A minibinder against an archaeal lipoate–protein ligase

The surface that the binder covers on this archaeal lipoate–protein ligase is the edge of a beta sheet, together with the loops and short helix beside it. It offers exposed backbone and a patch of aromatic side chains, with charged residues around the rim. The binder, a 70-residue miniprotein, lays its first strand along this edge and brings its second strand and a helix in alongside. Nothing here has been measured at the bench: all structures and outcomes are computational predictions.

Target sequence: MEQKNGILSAEYKVKGGKLLRCTLRLDNDVISSIKITGDFFMYPEEKIESLEKILTDVEMSEEKVRRKINDFFNSNVQVVGAGSEDFVKLIMSVSSD

Starting binder sequence: MKKKIFIGRLPFKDEDGNWRTAIAKIYVENGEVKEVKLRYDKPLTEKEKKKVEEKAEEMVERVKKLLENQ

Modelled complex:
């Protein structure tokens, strides 16, 4: 995949028709910032920022993104409405418009 | 006795077609939903409020199901 730069976004439909969205900035295929929203709830509440932080400064590859997300889901967190693979697919589907 | 707060950043389109986010918190005590609070950066129209509340209600039901299985 060619190296990507700039602001990218994605929308991803989870089973049951619920929406996930993200907007991220790539600098030479590295995520320099990311915001995630969606039809999900997270406990404990501070973990929602942790998900974004753990993905910051990560190379935009499926393997690396999946590893970070799996590590997040293996921590003390409960997520309602979406699973780890939903976030992986969301992030890997970003595109410029 | 356990108190939990579930947080969501719920996306919705405003009446101008722009994406906005409502912050939703679900307050749980001893496995039971006690309160749901929504927060917005700017006032919502009645249409926008209805959309966000319906979305939040559906998500609260999913949290209730999770709590039943714990």
């Amino acid at each position: 995949m060619e190296q990507k730069n700039g602001i990218l976004s994605a929308e991803y439909k989870v089973k049951g028709g619920k929406l996930l969205r993200c907007t991220l900035r790539l600098d030479n295929d590295v995520i320099s910032s990311i915001k995630i929203t969606g039809d999900f709830f997270m406990y404990p509440e501070e973990k929602i920022e942790s998900l974004e932080k753990i993905l910051t400064d990560v190379e935009m590859s499926e393997e690396k993104v999946r590893r970070k997300i799996n590590d997040f889901f293996n921590s003390n967190v409960q997520v309602v409405g979406a699973g780890s693979e939903d976030f992986v697919k969301l992030i890997m589907s970003v595109s410029s418009d | 006795m356990k108190k939990k707060i579930f947080i969501g950043r719920l996306p919705f389109k405003d009446e101008d077609g722009n994406w906005r986010t409502a912050i939703a918190k679900i307050y749980v005590e001893n496995g039971e939903v006690k309160e749901v609070k929504l927060r917005y950066d700017k006032p919502l129209t009645e249409k926008e409020k209805k959309k966000v509340e319906e979305k939040a209600e559906e998500m609260v039901e999913r949290v209730k199901k999770l709590l039943e299985n714990q």

In the starting model, binder residues Ile7 and Arg9 form backbone hydrogen bonds with the target's Met42 and Gly38. The binder's Phe6, Ala24, Ile26, Met59 and Val63 gather around target Phe41. Each variant is compared with the working design, the best one so far, and mutations always refer to the binder.

The first variant changes arginine 62 to glutamate and glutamine 70 to alanine. Arg62, on the helix, lies against the target's Lys18 despite their like charges, while Gln70 only grazes target Gln78. Predicted binding is essentially unchanged, and neither mutation is kept. Glu62 forms a salt bridge with Lys18, but the binder's Glu58 loses its own, so one ion pair may simply replace another. Ala70 makes no lasting contact.

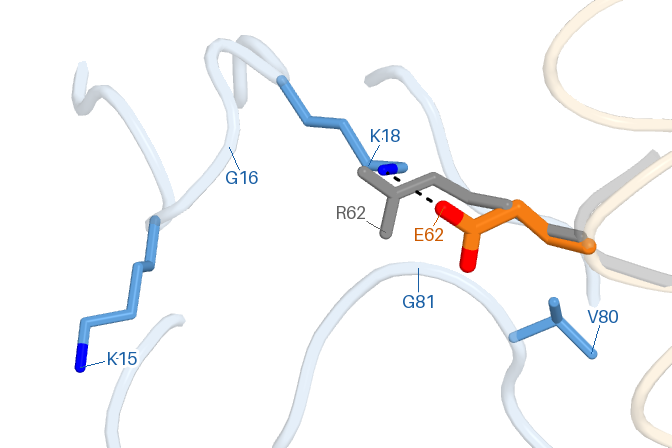
Arginine 62 to glutamate near target Lys18, Val80 and Gly81, with the old side chain in gray, the new one in orange and target residues in blue. In every panel, a dashed line is a polar contact in that particular model; only those that persist from model to model count as bonds in the text.

Next, isoleucine 5 to phenylalanine is paired with arginine 9 to glutamine, both in the first strand. Ile5 rests on target Glu45; Arg9 lies across target Thr37 and Ile48 and forms a salt bridge with Glu52. The result is a far poorer predicted binder. Phe5 merely brushes the target from Met42 to Glu45. Gln9 keeps the packing and hydrogen-bonds to the backbone of target Ile36, but gives up the salt bridge. A poorly seated ring or the lost charge could be responsible; this variant alone cannot distinguish them.

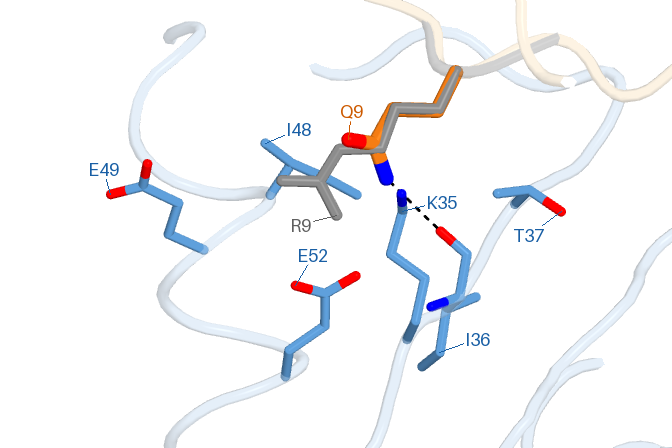
Arginine 9 to glutamine, with target Lys35, Ile36, Thr37, Ile48 and Glu52.

Isoleucine 7 to lysine alters a residue that pairs with the backbone of target Met42 and leans on Glu45 and Ile48. This is a better predicted binder, and it becomes the working design. Lys7 preserves those contacts and adds a salt bridge to target Glu49, while the binder's Arg9 now reaches Glu49 and the Ile36 backbone. Lysine suits an acidic helix, but the gain could equally come from removing a branched, hydrophobic side chain from polar surroundings.

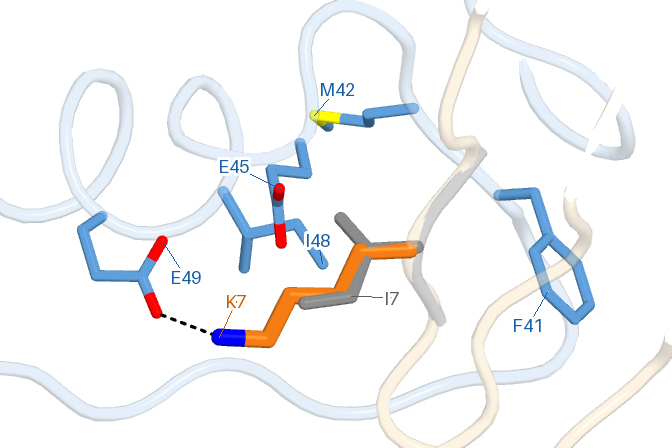
Isoleucine 7 to lysine, with target Met42, Glu45, Ile48 and Glu49.

With Lys7 in place, a variant combines arginine 9 to phenylalanine and glutamate 58 to threonine. Arg9 pairs with target Glu49 and Glu52, and Glu58 with target Lys18. Predicted binding falls sharply. Phe9 still covers Thr37 and Ile48 and keeps its backbone bond to Gly38, but loses its salt bridges and the bond to Ile36, and Thr58 has no stable partner. Stripping polar contacts from separate parts of the rim at once probably explains the size of the loss.

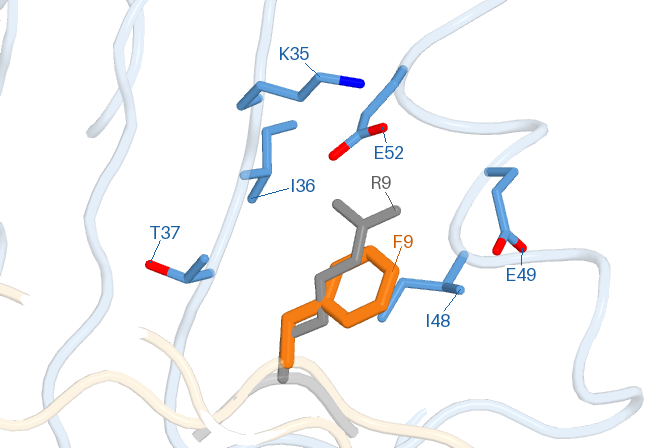
Arginine 9 to phenylalanine, with target Ile36, Thr37, Ile48, Glu49 and Glu52.

Near the start of the first strand, lysine 4 to leucine replaces a side chain that lies against target Tyr43. It makes a poorer predicted binder. Leu4 touches the same tyrosine, so the contacts do not explain the decline; perhaps this position prefers a polar tip.

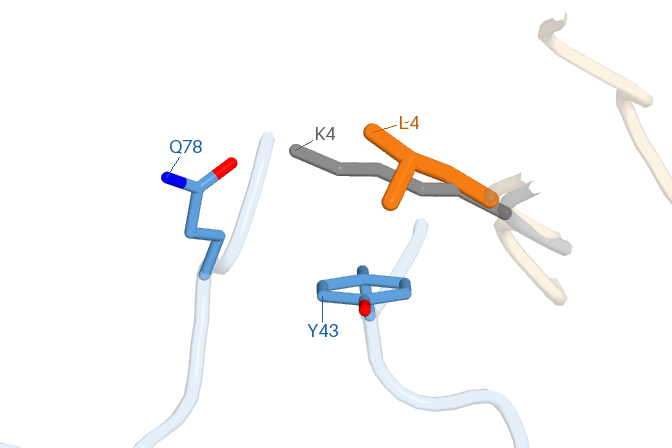
Lysine 4 to leucine, with target Tyr43 and Gln78.

Tryptophan 19 to tyrosine comes together with leucine 67 to glutamate. The binder's Trp19, in the second strand, hydrogen-bonds to target Glu11 and sits on target Leu19 and Arg21, whereas Leu67 has no regular contact with the target. The variant is neither a better nor a poorer predicted binder, and the working design stands. Tyr19 reproduces the tryptophan's contacts, suggesting that either aromatic hydrogen-bond donor can serve. Glu67 just skims target Gln78.

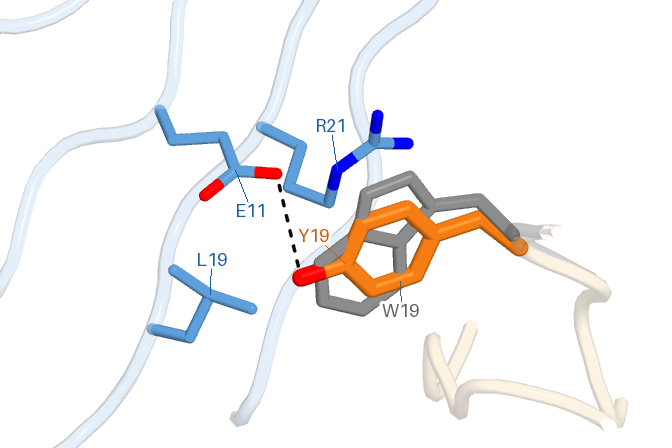
Tryptophan 19 to tyrosine, with target Glu11, Leu19 and Arg21.

Arginine 9 to histidine returns to the residue that bridges to target Glu49 and Glu52 while lying near the positive Lys35. Predicted binding holds about level, and Arg9 stays. His9 retains the packing on Thr37 and Ile48 and the backbone bond to Gly38, without the salt bridges. These therefore seem dispensable, possibly because arginine also pays for its closeness to Lys35.

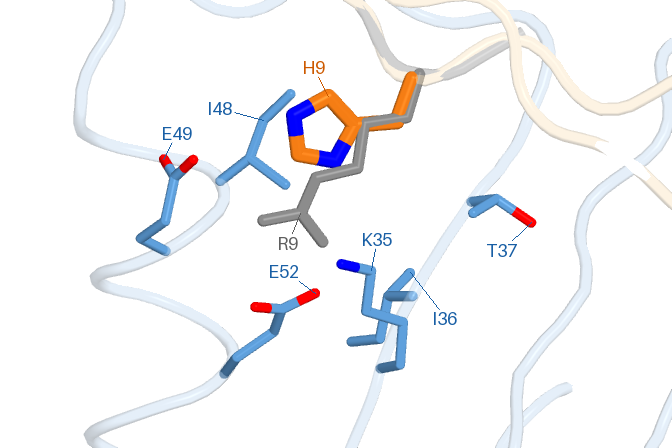
Arginine 9 to histidine, with target Lys35, Thr37, Ile48, Glu49 and Glu52.

Another variant joins isoleucine 5 to leucine with methionine 59 to proline. Ile5 meets target Glu45 through both packing and a backbone hydrogen bond, and Met59 reaches from the helix to target Lys18, Asp39, Phe40, Phe41 and Val80. The pair gives a poorer predicted binder. Leu5 does what isoleucine did, but Pro59 touches only Phe41. Proline is short and tends to disrupt helices, making it the likelier cause, although it is not tested alone.

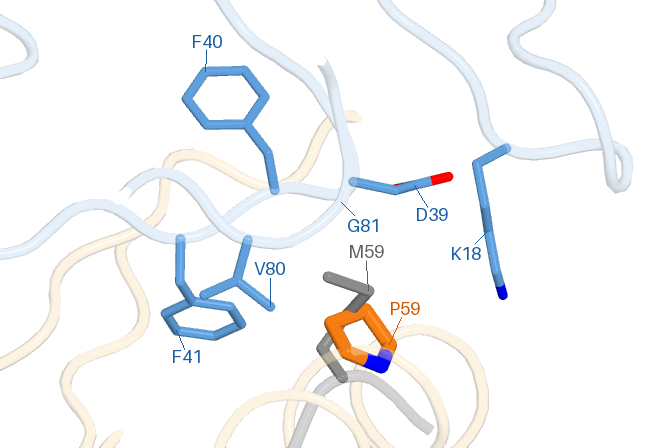
Methionine 59 to proline, with target Lys18, Asp39, Phe40, Phe41 and Val80.

Lysine 4 to tyrosine puts a ring where the lysine chain meets target Tyr43. Predicted binding is poorer. Tyr4 also lies on Tyr43 and finds no other partner. Again the contacts give no clear reason, but together with leucine the result suggests that more hydrophobic surface here does not help.

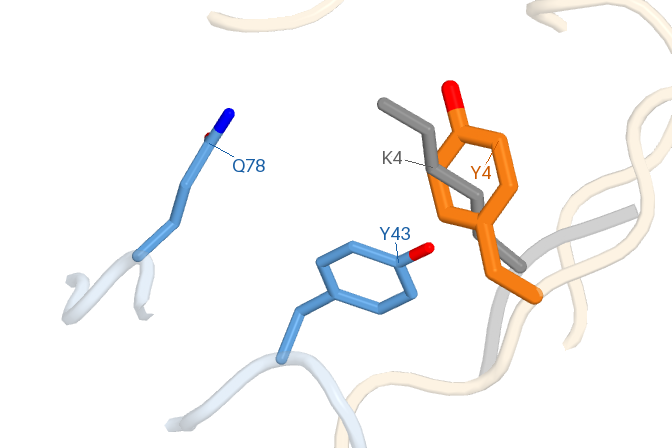
Lysine 4 to tyrosine, with target Tyr43 and Gln78.

Isoleucine 5 to valine shortens the side chain resting on target Glu45. It comes out as a comparable predicted binder and is not adopted. Val5 still touches Glu45, though the backbone hydrogen bond is no longer seen. A compact, strand-favoring side chain appears sufficient.

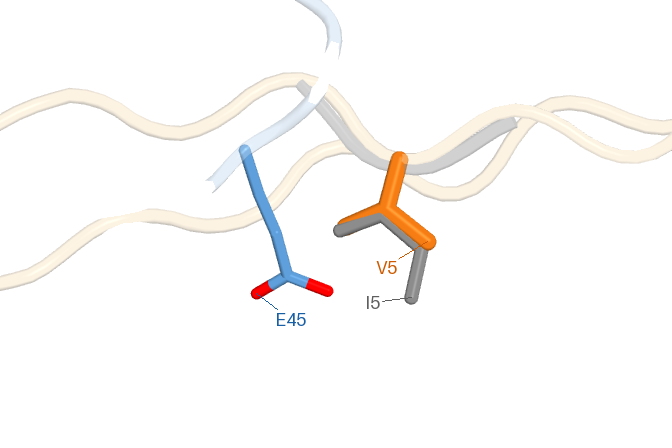
Isoleucine 5 to valine, with target Glu45.

Arginine 9 to phenylalanine is now made alone, replacing the side chain that reaches target Ile36, Glu49 and Glu52. This yields a poorer predicted binder, though less severely than when Thr58 accompanies it, which implies that the binder's Glu58 contributes too. Phe9 keeps much the same contacts as the tolerated histidine, so lost salt bridges cannot be the whole explanation. More likely, a wholly nonpolar ring is ill suited to such charged surroundings.

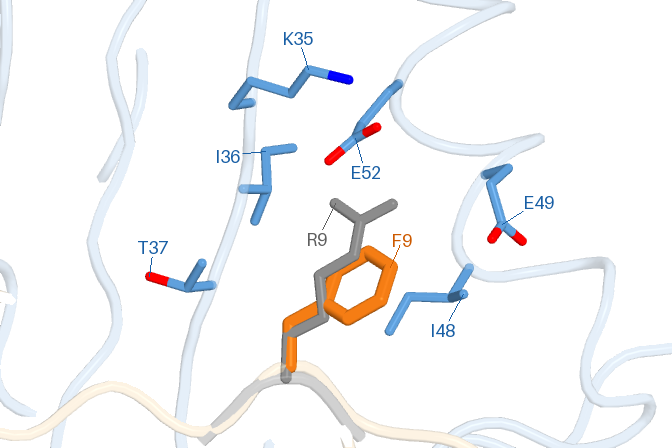
Arginine 9 to phenylalanine, with target Lys35, Thr37, Ile48, Glu49 and Glu52.

Glycine 8 to alanine adds a methyl group in the middle of the paired strand, where the glycine lightly touches target Phe40, Phe41 and Ile48. Predicted binding weakens. Ala8 presses on Phe41, and the binder's Met59 loses touch with target Val80. Even a methyl may crowd this spot and shift the surrounding packing.

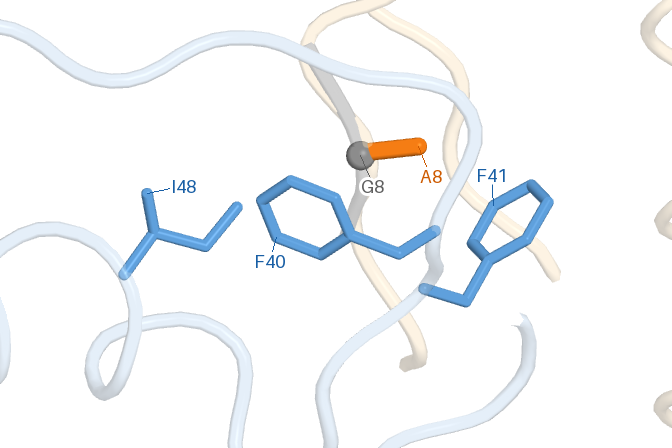
Glycine 8 to alanine, with target Phe40, Phe41 and Ile48.

Lysine 4 to glutamine is combined with leucine 66 to histidine. Lys4 lies on target Tyr43, and Leu66, late in the helix, on target Gln78. The variant is a better predicted binder, and both mutations enter the working design. Gln4 stays on Tyr43, while His66 hydrogen-bonds to Gln78 and packs against both it and target Val80. The binder's Val63 gains contact with Phe41, as Met59 and Arg62 release Val80. Histidine's mix of flat surface and polar nitrogens plausibly fits this site, but the credit cannot be divided between the two mutations.

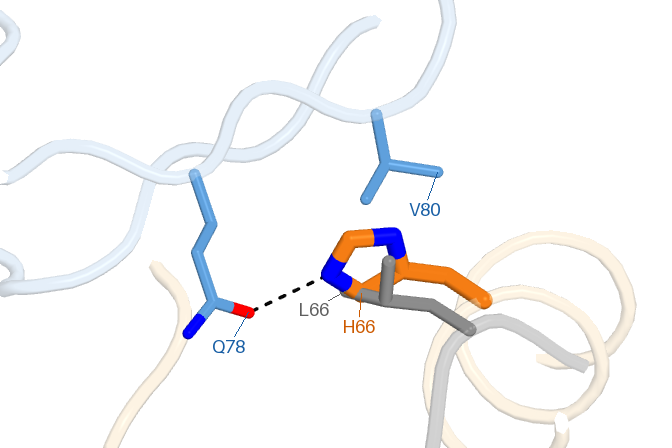
Leucine 66 to histidine, with target Gln78 and Val80.

Lysine 7 to alanine trims a side chain that, in this working design, lies on target Glu45 and Ile48 without a steady salt bridge to Glu49. Predicted binding hardly moves, and Lys7 is retained. Ala7 keeps the backbone bond to Met42 and the contact with Glu45, but no longer reaches Ile48. The backbone pairing seems to matter more than the charge, and the earlier gain may owe much to losing isoleucine.

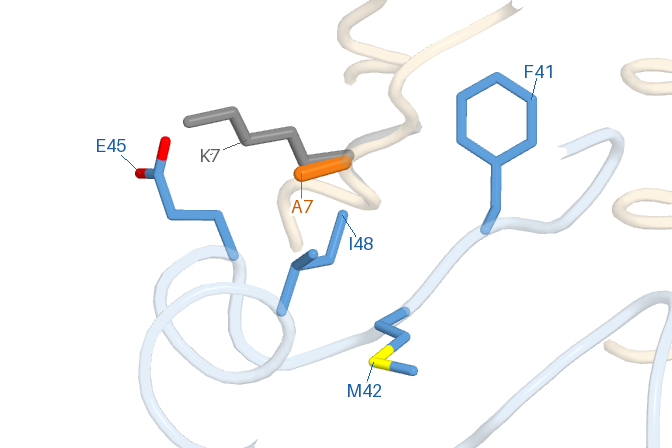
Lysine 7 to alanine, with target Met42, Glu45 and Ile48.

Glutamate 46 to lysine reverses a charge on the binder's helix, at a residue with no persistent target contact. The outcome is an equivalent predicted binder, so the mutation is left behind. Lys46 also finds no partner, presumably being too far from the interface to matter.

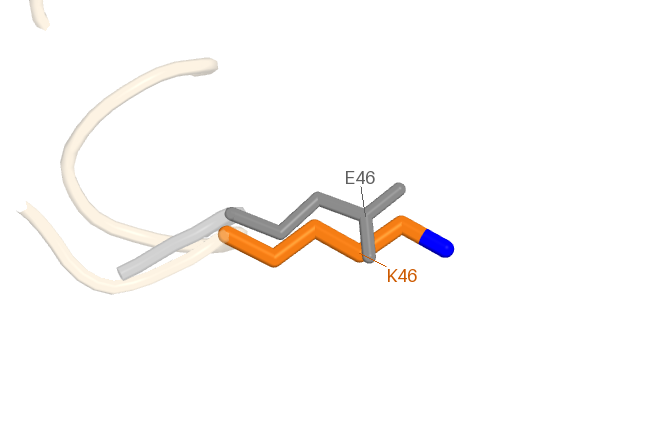
Glutamate 46 to lysine, with no target residue near enough to draw.

Arginine 9 to glutamine, on its own this time, replaces the side chain that pairs with target Glu52 and lies near Lys35. Predicted binding is much the same, and the working design keeps Arg9. Gln9 hydrogen-bonds to both Lys35 and Glu52 while preserving the packing and the bonds to the target backbone. A neutral amide can apparently satisfy both charges. This points to Phe5 as the main problem in the earlier pairing, though the rest of the design has changed since then.

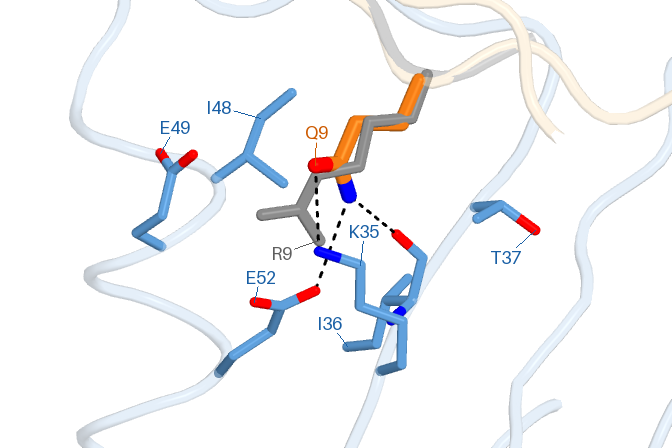
Arginine 9 to glutamine, with target Lys35, Ile36, Thr37, Ile48 and Glu52.

The best design overall carries lysine 4 to glutamine, isoleucine 7 to lysine and leucine 66 to histidine. It is a far better predicted binder than the starting design, and its interface is modelled with confidence.

Final binder sequence: MKKQIFKGRLPFKDEDGNWRTAIAKIYVENGEVKEVKLRYDKPLTEKEKKKVEEKAEEMVERVKKHLENQ

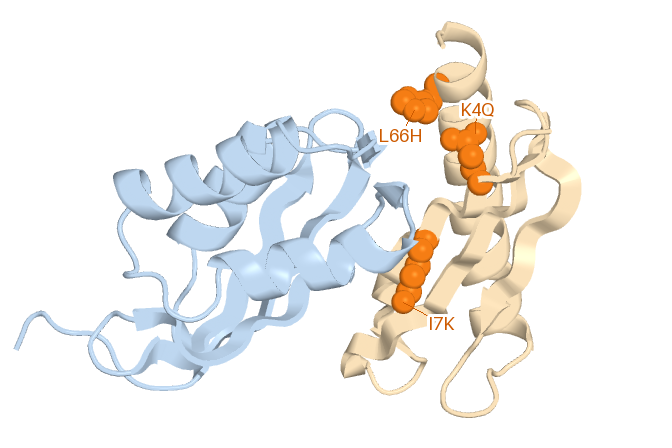
The whole final complex, with the target in pale blue, the binder in pale orange and the side chains that differ from the start as orange spheres.

For this target, the predictions favor a strand that pairs through binder positions 7 and 9 with the backbone of target Met42 and Gly38, with glycine between them. Around target Phe41 they favor keeping the binder's hydrophobic cluster of Phe6, Leu10, Ala24, Ile26, Met59 and Val63, although most of these positions were never varied. Binder position 5 accepts isoleucine or valine, position 7 lysine or alanine, and position 9 a polar side chain such as arginine, histidine or glutamine. Position 19 accepts tryptophan or tyrosine as a donor to target Glu11. An acid facing target Lys18 appears useful, and Gln4 with His66 is favored as a pair, against target Tyr43 and Gln78 respectively.

The predictions argue against leucine or tyrosine at binder position 4, even a methyl at 8, and phenylalanine at 9. Less certainly, they also discourage phenylalanine at 5, threonine at 58 and proline at 59. Overall, they favor a closely fitted hydrophobic center with polar side chains around its rim.